# Mutating a minibinder against a flavodoxin family protein

The target is a flavodoxin family protein, or possibly one domain of it. Its binding site spans helices and loops that mix aromatic, polar and positively charged side chains.

Target sequence: MKKTIIINGSPRVNGNTAFLIAELKKHLEGEVIEISAFRSGIAPCVDCRACWTTAKCVVEDDMQIIYDDDFDNIVIASPVYYSTLPGSVLSLMSRLQPWHAATFFIKEPLAQRPKKSAAILTAGGKGNEANAQHHLSAFFKQVNATGFRDHIVCSGKTDTIPAWEDPAAIAGVAELAKWLNEE

Starting binder, 73 residues: GYYDYDEDELRDEIEDLRDWARNNPDVDGKVKDVADEFYDAFNEIISDSDPDDRDEELEDLADDFYDFTYFTQ

Computed backbone of the complex, before any changes:
Amino acid sequence: MKKTIIINGSPRVNGNTAFLIAELKKHLEGEVIEISAFRSGIAPCVDCRACWTTAKCVVEDDMQIIYDDDFDNIVIASPVYYSTLPGSVLSLMSRLQPWHAATFFIKEPLAQRPKKSAAILTAGGKGNEANAQHHLSAFFKQVNATGFRDHIVCSGKTDTIPAWEDPAAIAGVAELAKWLNEE
Amino acid sequence: GYYDYDEDELRDEIEDLRDWARNNPDVDGKVKDVADEFYDAFNEIISDSDPDDRDEELEDLADDFYDFTYFTQ
């Protein structure tokens, strides 16, 4: 049975990103765990560097769901602010320092389970998503998750066309789920 | 690869990281060691006589190098 982690980067409970996450969940098979980057109890990295020798973060919180490395799919669903991901998402991403240290300093990489990656991006219509995609690429590589570059759904004109009135985005999310459900 | 790169820029950045790490006493020894590893790996790849192998190896090294510099604080 598949396990999918969805990282929700939106501070809004009922906004465009939340709508597309709900659409995705309608089509996903297996277990789904949603982590809110804004509302979760995940603390930012404070650069203590303890993990540089142990490959373990000293902060115990919900980041453990990621550290368990017991999932098949990971999706980042997020608005794009100022042509990049929200600060809370970037803060969550910074907590992968233990895996970075495992790879480069300890030479014993921890992300051994291959995973599929995908992205759902919402934007008002006046941005370039390239910086957001750069951060996504770095994060997904760290967790050993591939495929997101061919599996990006963007609802890109939400200032004038909300996601629930964007049939291409809705259909795209259904197709994204098919990808994530495949063996 | 995950990053666009230019060979001359990659060389310069790897050399700059190594020089910075060697000349700065506040840099952690683990960072110094990894910087040296990138320098050595780059020079080994450049001496490879097969152009097709060389380009793929540089792309992989660039991916690792830019990941290292992106995530190392």
């Amino acid at each position: 049975m598949k396990k999918t982690i969805i990282i929700n980067g939106s501070p809004r409970v009922n906004g465009n990103t939340a709508f597309l996450i709900a659409e995705l969940k309608k089509h996903l098979e297996g277990e789904v765990i949603e982590i809110s980057a804004f509302r979760s109890g995940i603390a930012p990295c404070v650069d203590c560097r303890a993990c540089w020798t142990t490959a373990k973060c000293v902060v115990e919180d919900d980041m453990q769901i990621i550290y368990d490395d017991d999932f098949d799919n990971i999706v980042i669903a997020s608005p794009v602010y100022y042509s990049t991901l929200p600060g809370s998402v970037l803060s969550l991403m910074s907590r992968l320092q233990p895996w970075h240290a495992a790879t480069f300093f300890i030479k014993e990489p921890l992300a051994q389970r291959p995973k599929k990656s995908a992205a759902i991006l919402t934007a008002g219509g006046k941005g370039n998503e390239a910086n957001a995609q750069h951060h996504l690429s770095a994060f997904f590589k760290q967790v050993n998750a591939t495929g997101f570059r061919d599996h990006i759904v963007c609802s890109g004109k939400t200032d004038t066309i909300p996601a629930w009135e964007d049939p291409a985005a809705i259909a795209g999310v259904a197709e994204l789920a098919k990808w994530l459900n495949e063996e | 690869g995950y990053y666009d790169y230019d060979e001359d820029e990659l060389r310069d950045e790897i050399e700059d990281l190594r020089d910075w790490a060697r000349n700065n006493p506040d840099v952690d020894g683990k960072v110094k060691d990894v910087a040296d590893e990138f320098y050595d790996a780059f020079n080994e790849i450049i001496s490879d006589s097969d152009p097709d192998d060389r380009d793929e190896e540089l792309e992989d090294l660039a991916d690792d190098f830019y990941d290292f510099t992106y995530f190392t604080q």

All structures and binding effects here are model predictions, and experiments could show otherwise. Each variant mutates the binder and is compared with the parent sequence, the best design up to that point.

## Tyr70Phe

Tyr70, in binder helix 3, touches target His134, His135 and Ala138 and hydrogen bonds to His135. With phenylalanine here, predicted binding is essentially unchanged, and the parent sequence stays. The ring still meets target His135 and Ala138, suggesting that the hydroxyl adds little.

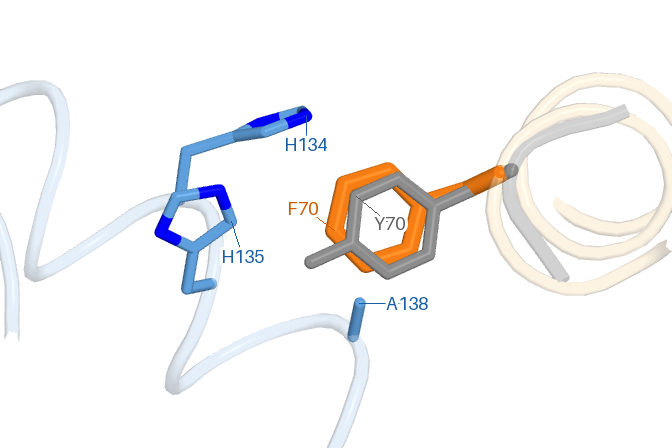
Tyr70Phe beside target His134, His135 and Ala138, with the old side chain gray, the new one orange and target residues blue. Each close-up shows one of several predicted models, with close polar atoms joined by dashes; a bond that most other predictions lack is treated as absent in the text.

## Asp28Phe + Lys30Met + Phe68Thr

Asp28 and Lys30 rest against target Trp52, Lys30 also reaches target Phe105, and Phe68 meets target His100, Phe104 and Phe105. This variant is predicted to impair binding severely and is dropped. Its position on the target is too uncertain to assign contacts, though losing the Phe68 ring is a plausible cause.

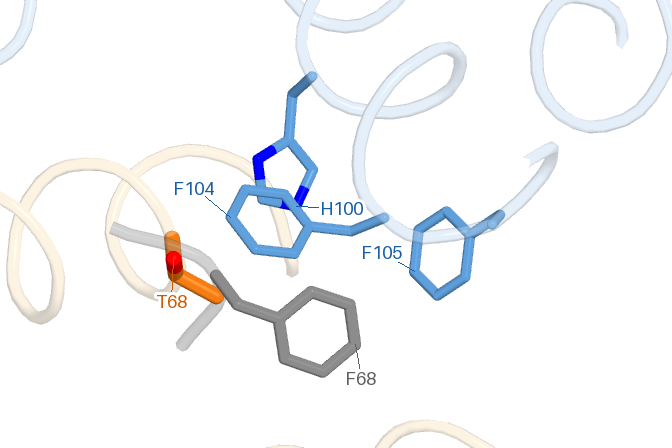
Phe68Thr beside target His100, Phe104 and Phe105.

## Thr69Ile

Thr69, in helix 3, makes no lasting contact with the target. Isoleucine is predicted to improve binding, and this variant becomes the parent sequence. Ile69 also stays off the target, but its neighbors shift: Thr72 gains target Phe105 and Gln73 gains target Cys45, while Tyr70 loses its contacts. A branched, nonpolar side chain may help indirectly by repositioning the helix end.

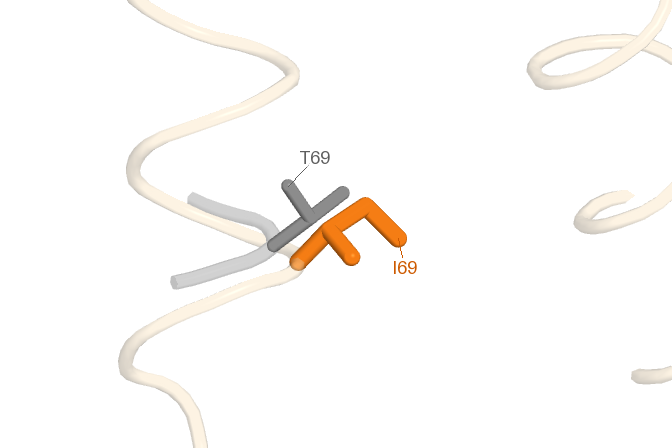
Thr69Ile, with no target residue close enough to draw.

## Tyr70Phe on the Ile69 background

Tyr70 now lacks a stable target partner. Replacing it is expected to make little difference, and the mutation is not kept. Phe70 likewise stays clear, so there appears to be no contact at stake.

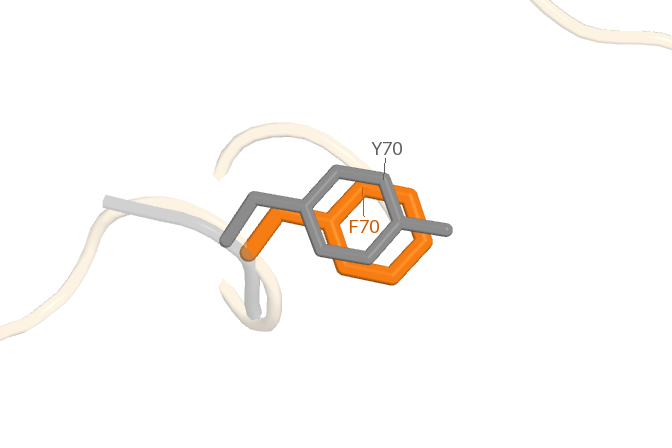
Tyr70Phe, with no target residue nearby.

## Val31Ser + Phe71Tyr + Gln73Glu

Val31, in helix 2, touches target Trp52 and Phe105. Phe71 meets target Ala138 and has a backbone hydrogen bond to target Gln97, while Gln73 contacts target Cys45, Arg49 and Gln97. Predicted binding is greatly reduced, and the variant is discarded. No reliable bound arrangement emerges. Polar serine may suit the aromatic patch poorly, but any of the three could be responsible.

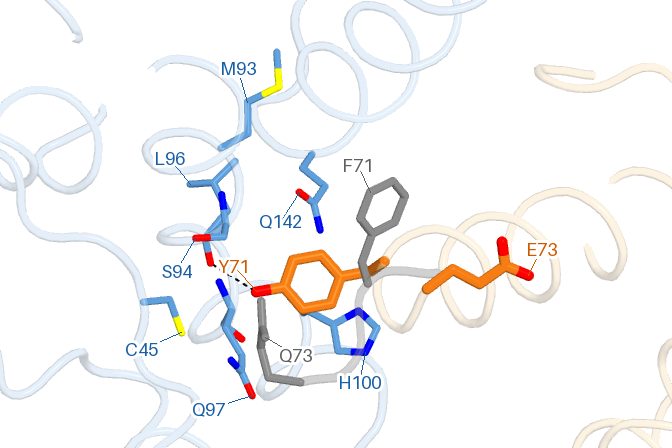
Phe71Tyr + Gln73Glu near target Cys45, Leu96, Gln97, His100 and Gln142.

## Asp28Asn + Asn43Asp + Thr72Phe

Loop residue Asp28 touches target Trp52, and Asn43 lies outside the interface. Thr72, in the tail, touches target Trp52 and Phe105 and hydrogen bonds to target His100. The combination is expected to hurt binding and is set aside. Asn28 retains its contact, and Phe72 lies against target Trp52, Gln97, His100 and Phe105. That packing may not repay the hydrogen bonds lost from positions 72 and 71.

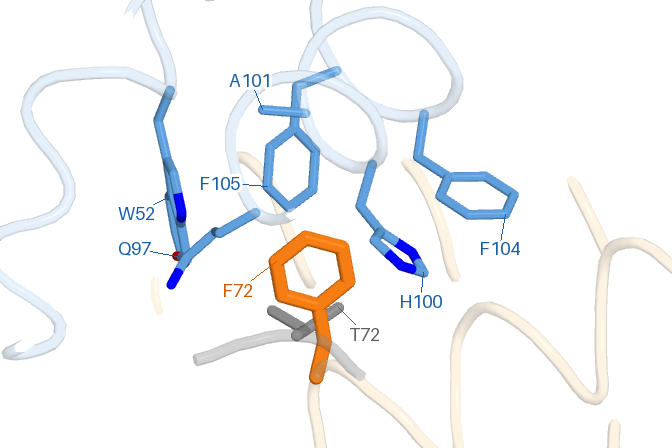
Thr72Phe among target Trp52, Gln97, His100 and Phe105.

## Tyr2Trp + Phe68Tyr + Gln73Met

Tyr2 touches target Lys141, Phe68 meets target Phe104 and Phe105, and Gln73 contacts target Cys45, Arg49 and Gln97. Predicted binding is sharply reduced, so the parent sequence stands. Trp2 adds target Thr146 and Tyr68 adds target His100, but Met73 detaches and Val31 loses target Phe105. The loosened tail or a hydroxyl in the aromatic patch could explain the loss.

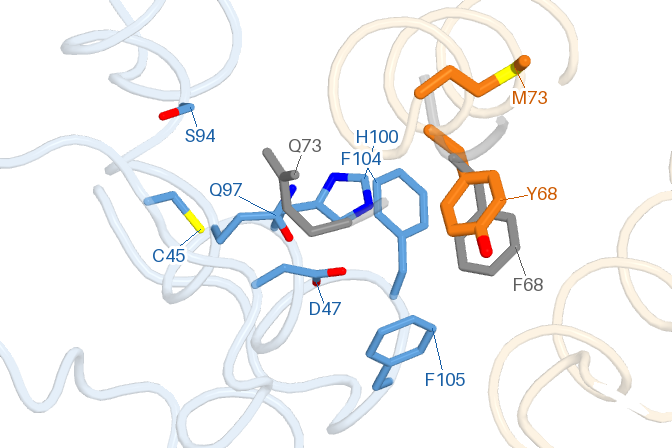
Phe68Tyr + Gln73Met near target Cys45, Gln97, His100, Phe104 and Phe105.

## Gly29Pro + Asp36Glu + Phe42Tyr

These three helix 2 residues have no persistent target contacts. The variant is predicted to leave binding about the same and is not adopted. The replacements also miss the target, which probably explains the tolerance.

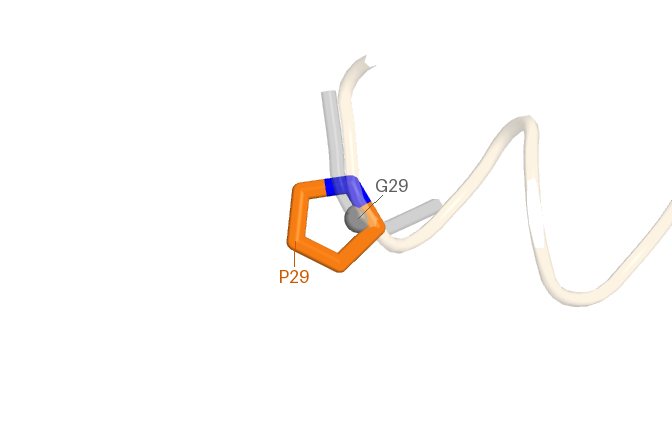
Gly29Pro, with no target residue in range.

## Phe71Met

Phe71 ends helix 3, touching target Ala138 and making a backbone hydrogen bond to target Gln97. Methionine is predicted to impair binding and is rejected. It reaches target His100, Ala138 and Gln142 but lacks the hydrogen bond. A rigid ring may seat the helix end better than a flexible chain.

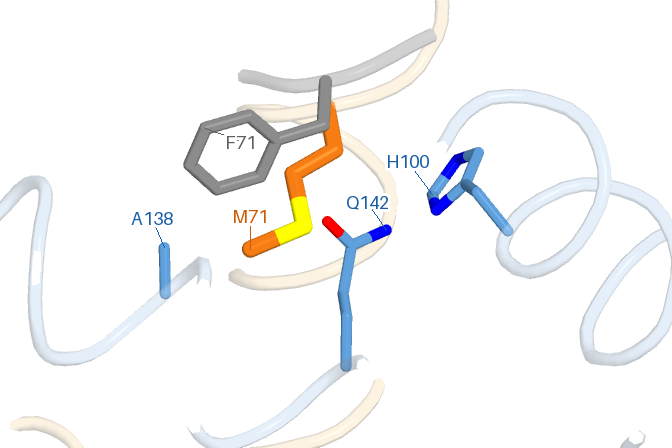
Phe71Met beside target His100, Ala138 and Gln142.

## Asp28His + Glu44Ser + Asp55Glu

Of these residues, only Asp28 touches the target, at Trp52. Predicted binding is about unchanged, and the parent sequence remains. His28 preserves that contact, suggesting it needs no negative charge. Thr72 loses its backbone hydrogen bond to target His100 without evident cost.

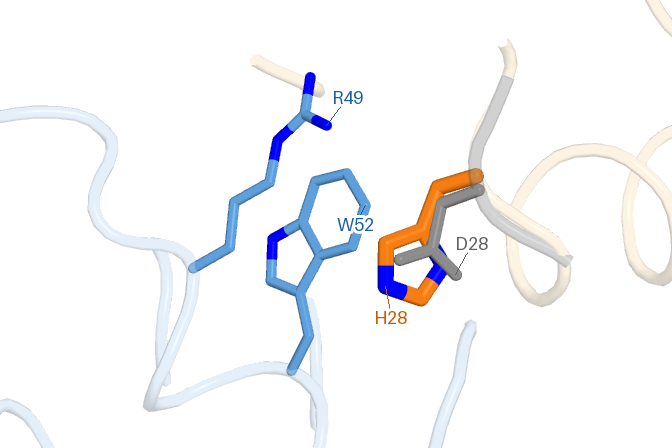
Asp28His near target Arg49 and Trp52.

## Glu44Ser

Glu44 sits in helix 2, outside the interface. Serine alone is expected neither to help nor to hurt, and is not retained. It too finds no target partner, consistent with a permissive position.

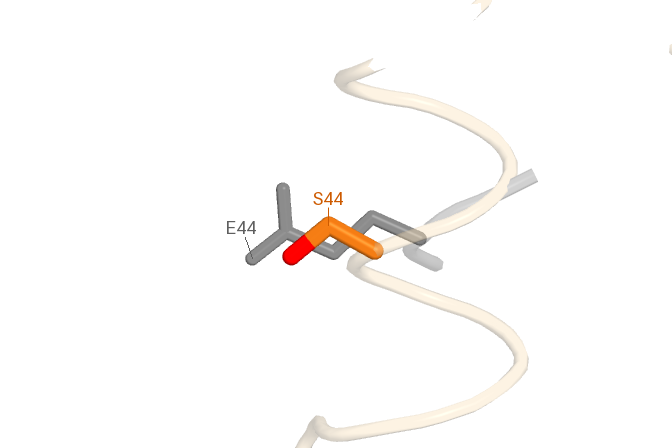
Glu44Ser, with no target residue nearby.

## Ile14Val + Glu15Asp + Ile69Met

Ile14 and Glu15 in helix 1, like Ile69, do not regularly touch the target. Together the mutations are predicted to impair binding and are dropped. The new residues form no lasting target contacts either, so the interface does not explain the result.

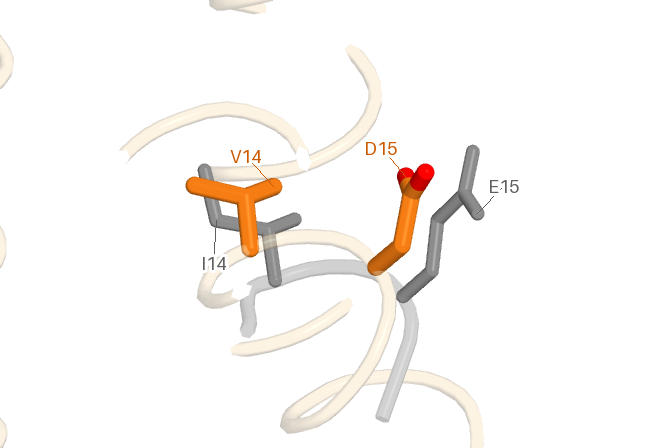
Ile14Val + Glu15Asp, with no target residue in range.

## Asp55Glu

Asp55 lies in helix 3, off the interface. Lengthening it leaves predicted binding much the same, so the parent sequence stays. Glu55 keeps the charge and gains no partner, probably leaving the interface undisturbed.

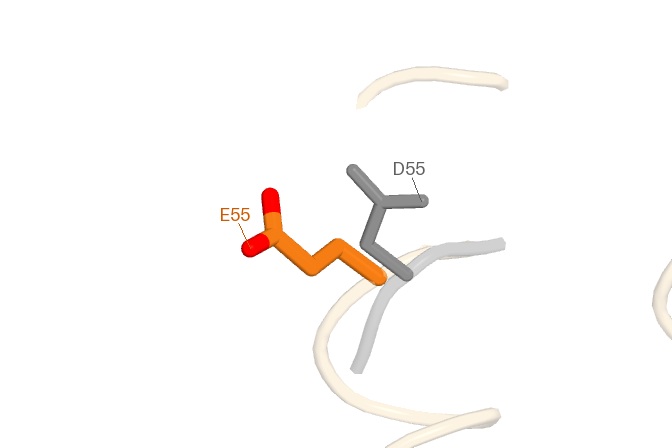
Asp55Glu, with no target residue close by.

## Lys30Leu

Lys30, in helix 2, lies against target Trp52 and Phe105. Leucine is predicted to be roughly neutral and is not carried forward. It touches both rings too, suggesting that lysine contributes through its hydrocarbon stem more than its charge.

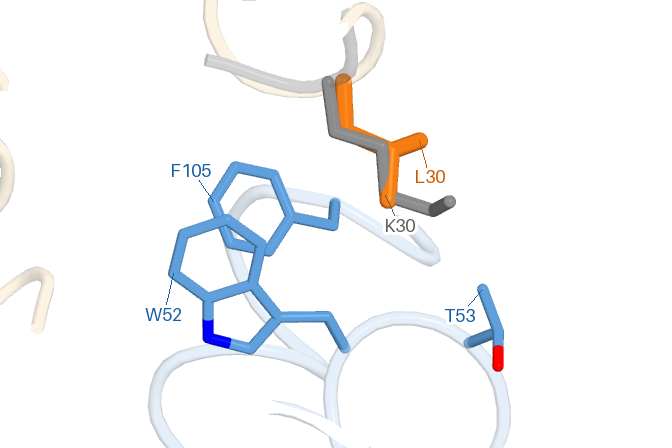
Lys30Leu beside target Trp52, Thr53 and Phe105.

## Glu37Ser

Glu37, in helix 2, forms a salt bridge with target Lys107. Serine is expected to hurt binding, so glutamate stays. Short, neutral Ser37 only grazes the lysine, making the lost charge pair the likely cause.

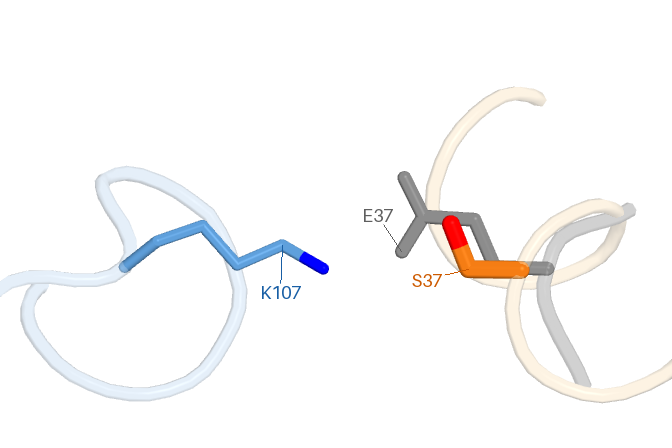
Glu37Ser beside target Lys107.

## Glu13Ala + Asp67Thr + Tyr70Phe

Asp67, in helix 3, touches target Phe104 and forms a salt bridge with target Lys141, while Glu13 and Tyr70 have no stable target partners. This variant is predicted to improve binding greatly and becomes the parent sequence. Thr67 nestles against target Ala138, Lys141 and Gln142, and Phe70 meets target His135 and Ala138. Gly1 and Tyr2 gain backbone hydrogen bonds to target Arg149 and Ser137, respectively, although Lys30 and Thr72 leave target Trp52. Neutral threonine may let the binder settle against this target helix, but its contribution is not isolated.

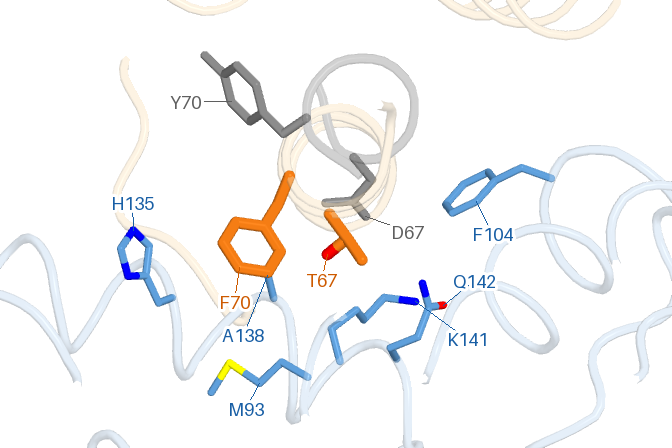
Asp67Thr + Tyr70Phe near target Phe104, His135, Ala138, Lys141 and Gln142.

## Asp8Glu + Asn23Asp + Thr67Asp

Asp8 and Asn23 lie off the interface in helix 1, and Thr67 touches target Ala138, Lys141 and Gln142. Predicted binding is greatly reduced, and the variant is discarded. Asp67 recovers its salt bridge but loses threonine's packing, and the new backbone hydrogen bonds of Gly1 and Tyr2 disappear. This suggests that fit outweighs charge at position 67, although the other mutations may contribute.

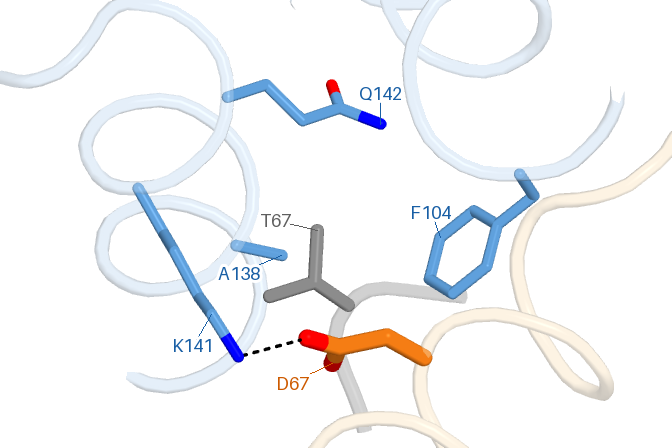
Thr67Asp beside target Phe104, Ala138, Lys141 and Gln142.

## Glu13Ala + Asp67Thr + Thr69Ile + Tyr70Phe

The best design overall carries these four mutations and is predicted to bind far better than the starting binder, with a confidently modelled interface.

Final sequence: GYYDYDEDELRDAIEDLRDWARNNPDVDGKVKDVADEFYDAFNEIISDSDPDDRDEELEDLADDFYTFIFFTQ

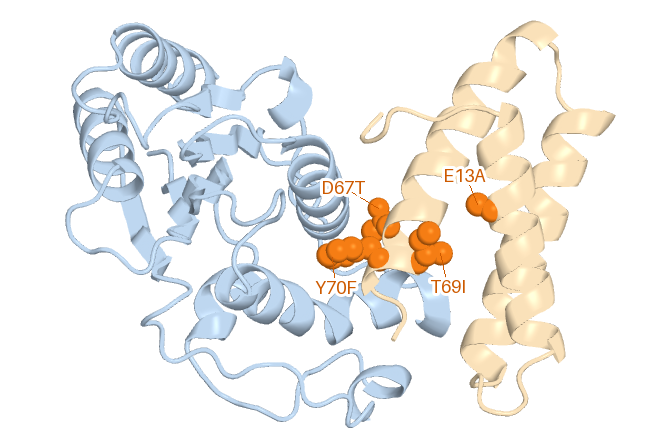
The final complex, with the target pale blue, the binder pale orange and the mutated side chains as orange spheres.

## What this target wants from a binder

The predictions favor nonpolar cover for target Trp52, Phe104 and Phe105, supplied by binder Val31, Val34, Phe38 and Phe68. They prefer phenylalanine to methionine at binder position 71, against target Leu96, His100, Ala138 and Gln142, and an acid at position 37 for target Lys107. The favored helix 3 combines small, neutral Thr67 with Ile69 and Phe70, though Tyr70Phe alone changes little. Both chain ends attach: Gly1 to Asp4 along the target stretch from His134 to Arg149, and Gln73 at target Arg49.

Binder positions 28, 30, 44 and 55 tolerate some variation. The predictions argue against removing the Glu37 salt bridge or the Phe71 ring. Less certainly, because the mutations come in groups, they disfavor aspartate at 67, more polar residues at 31 or 68, methionine at 69, a bulky ring at 72 and replacing Gln73.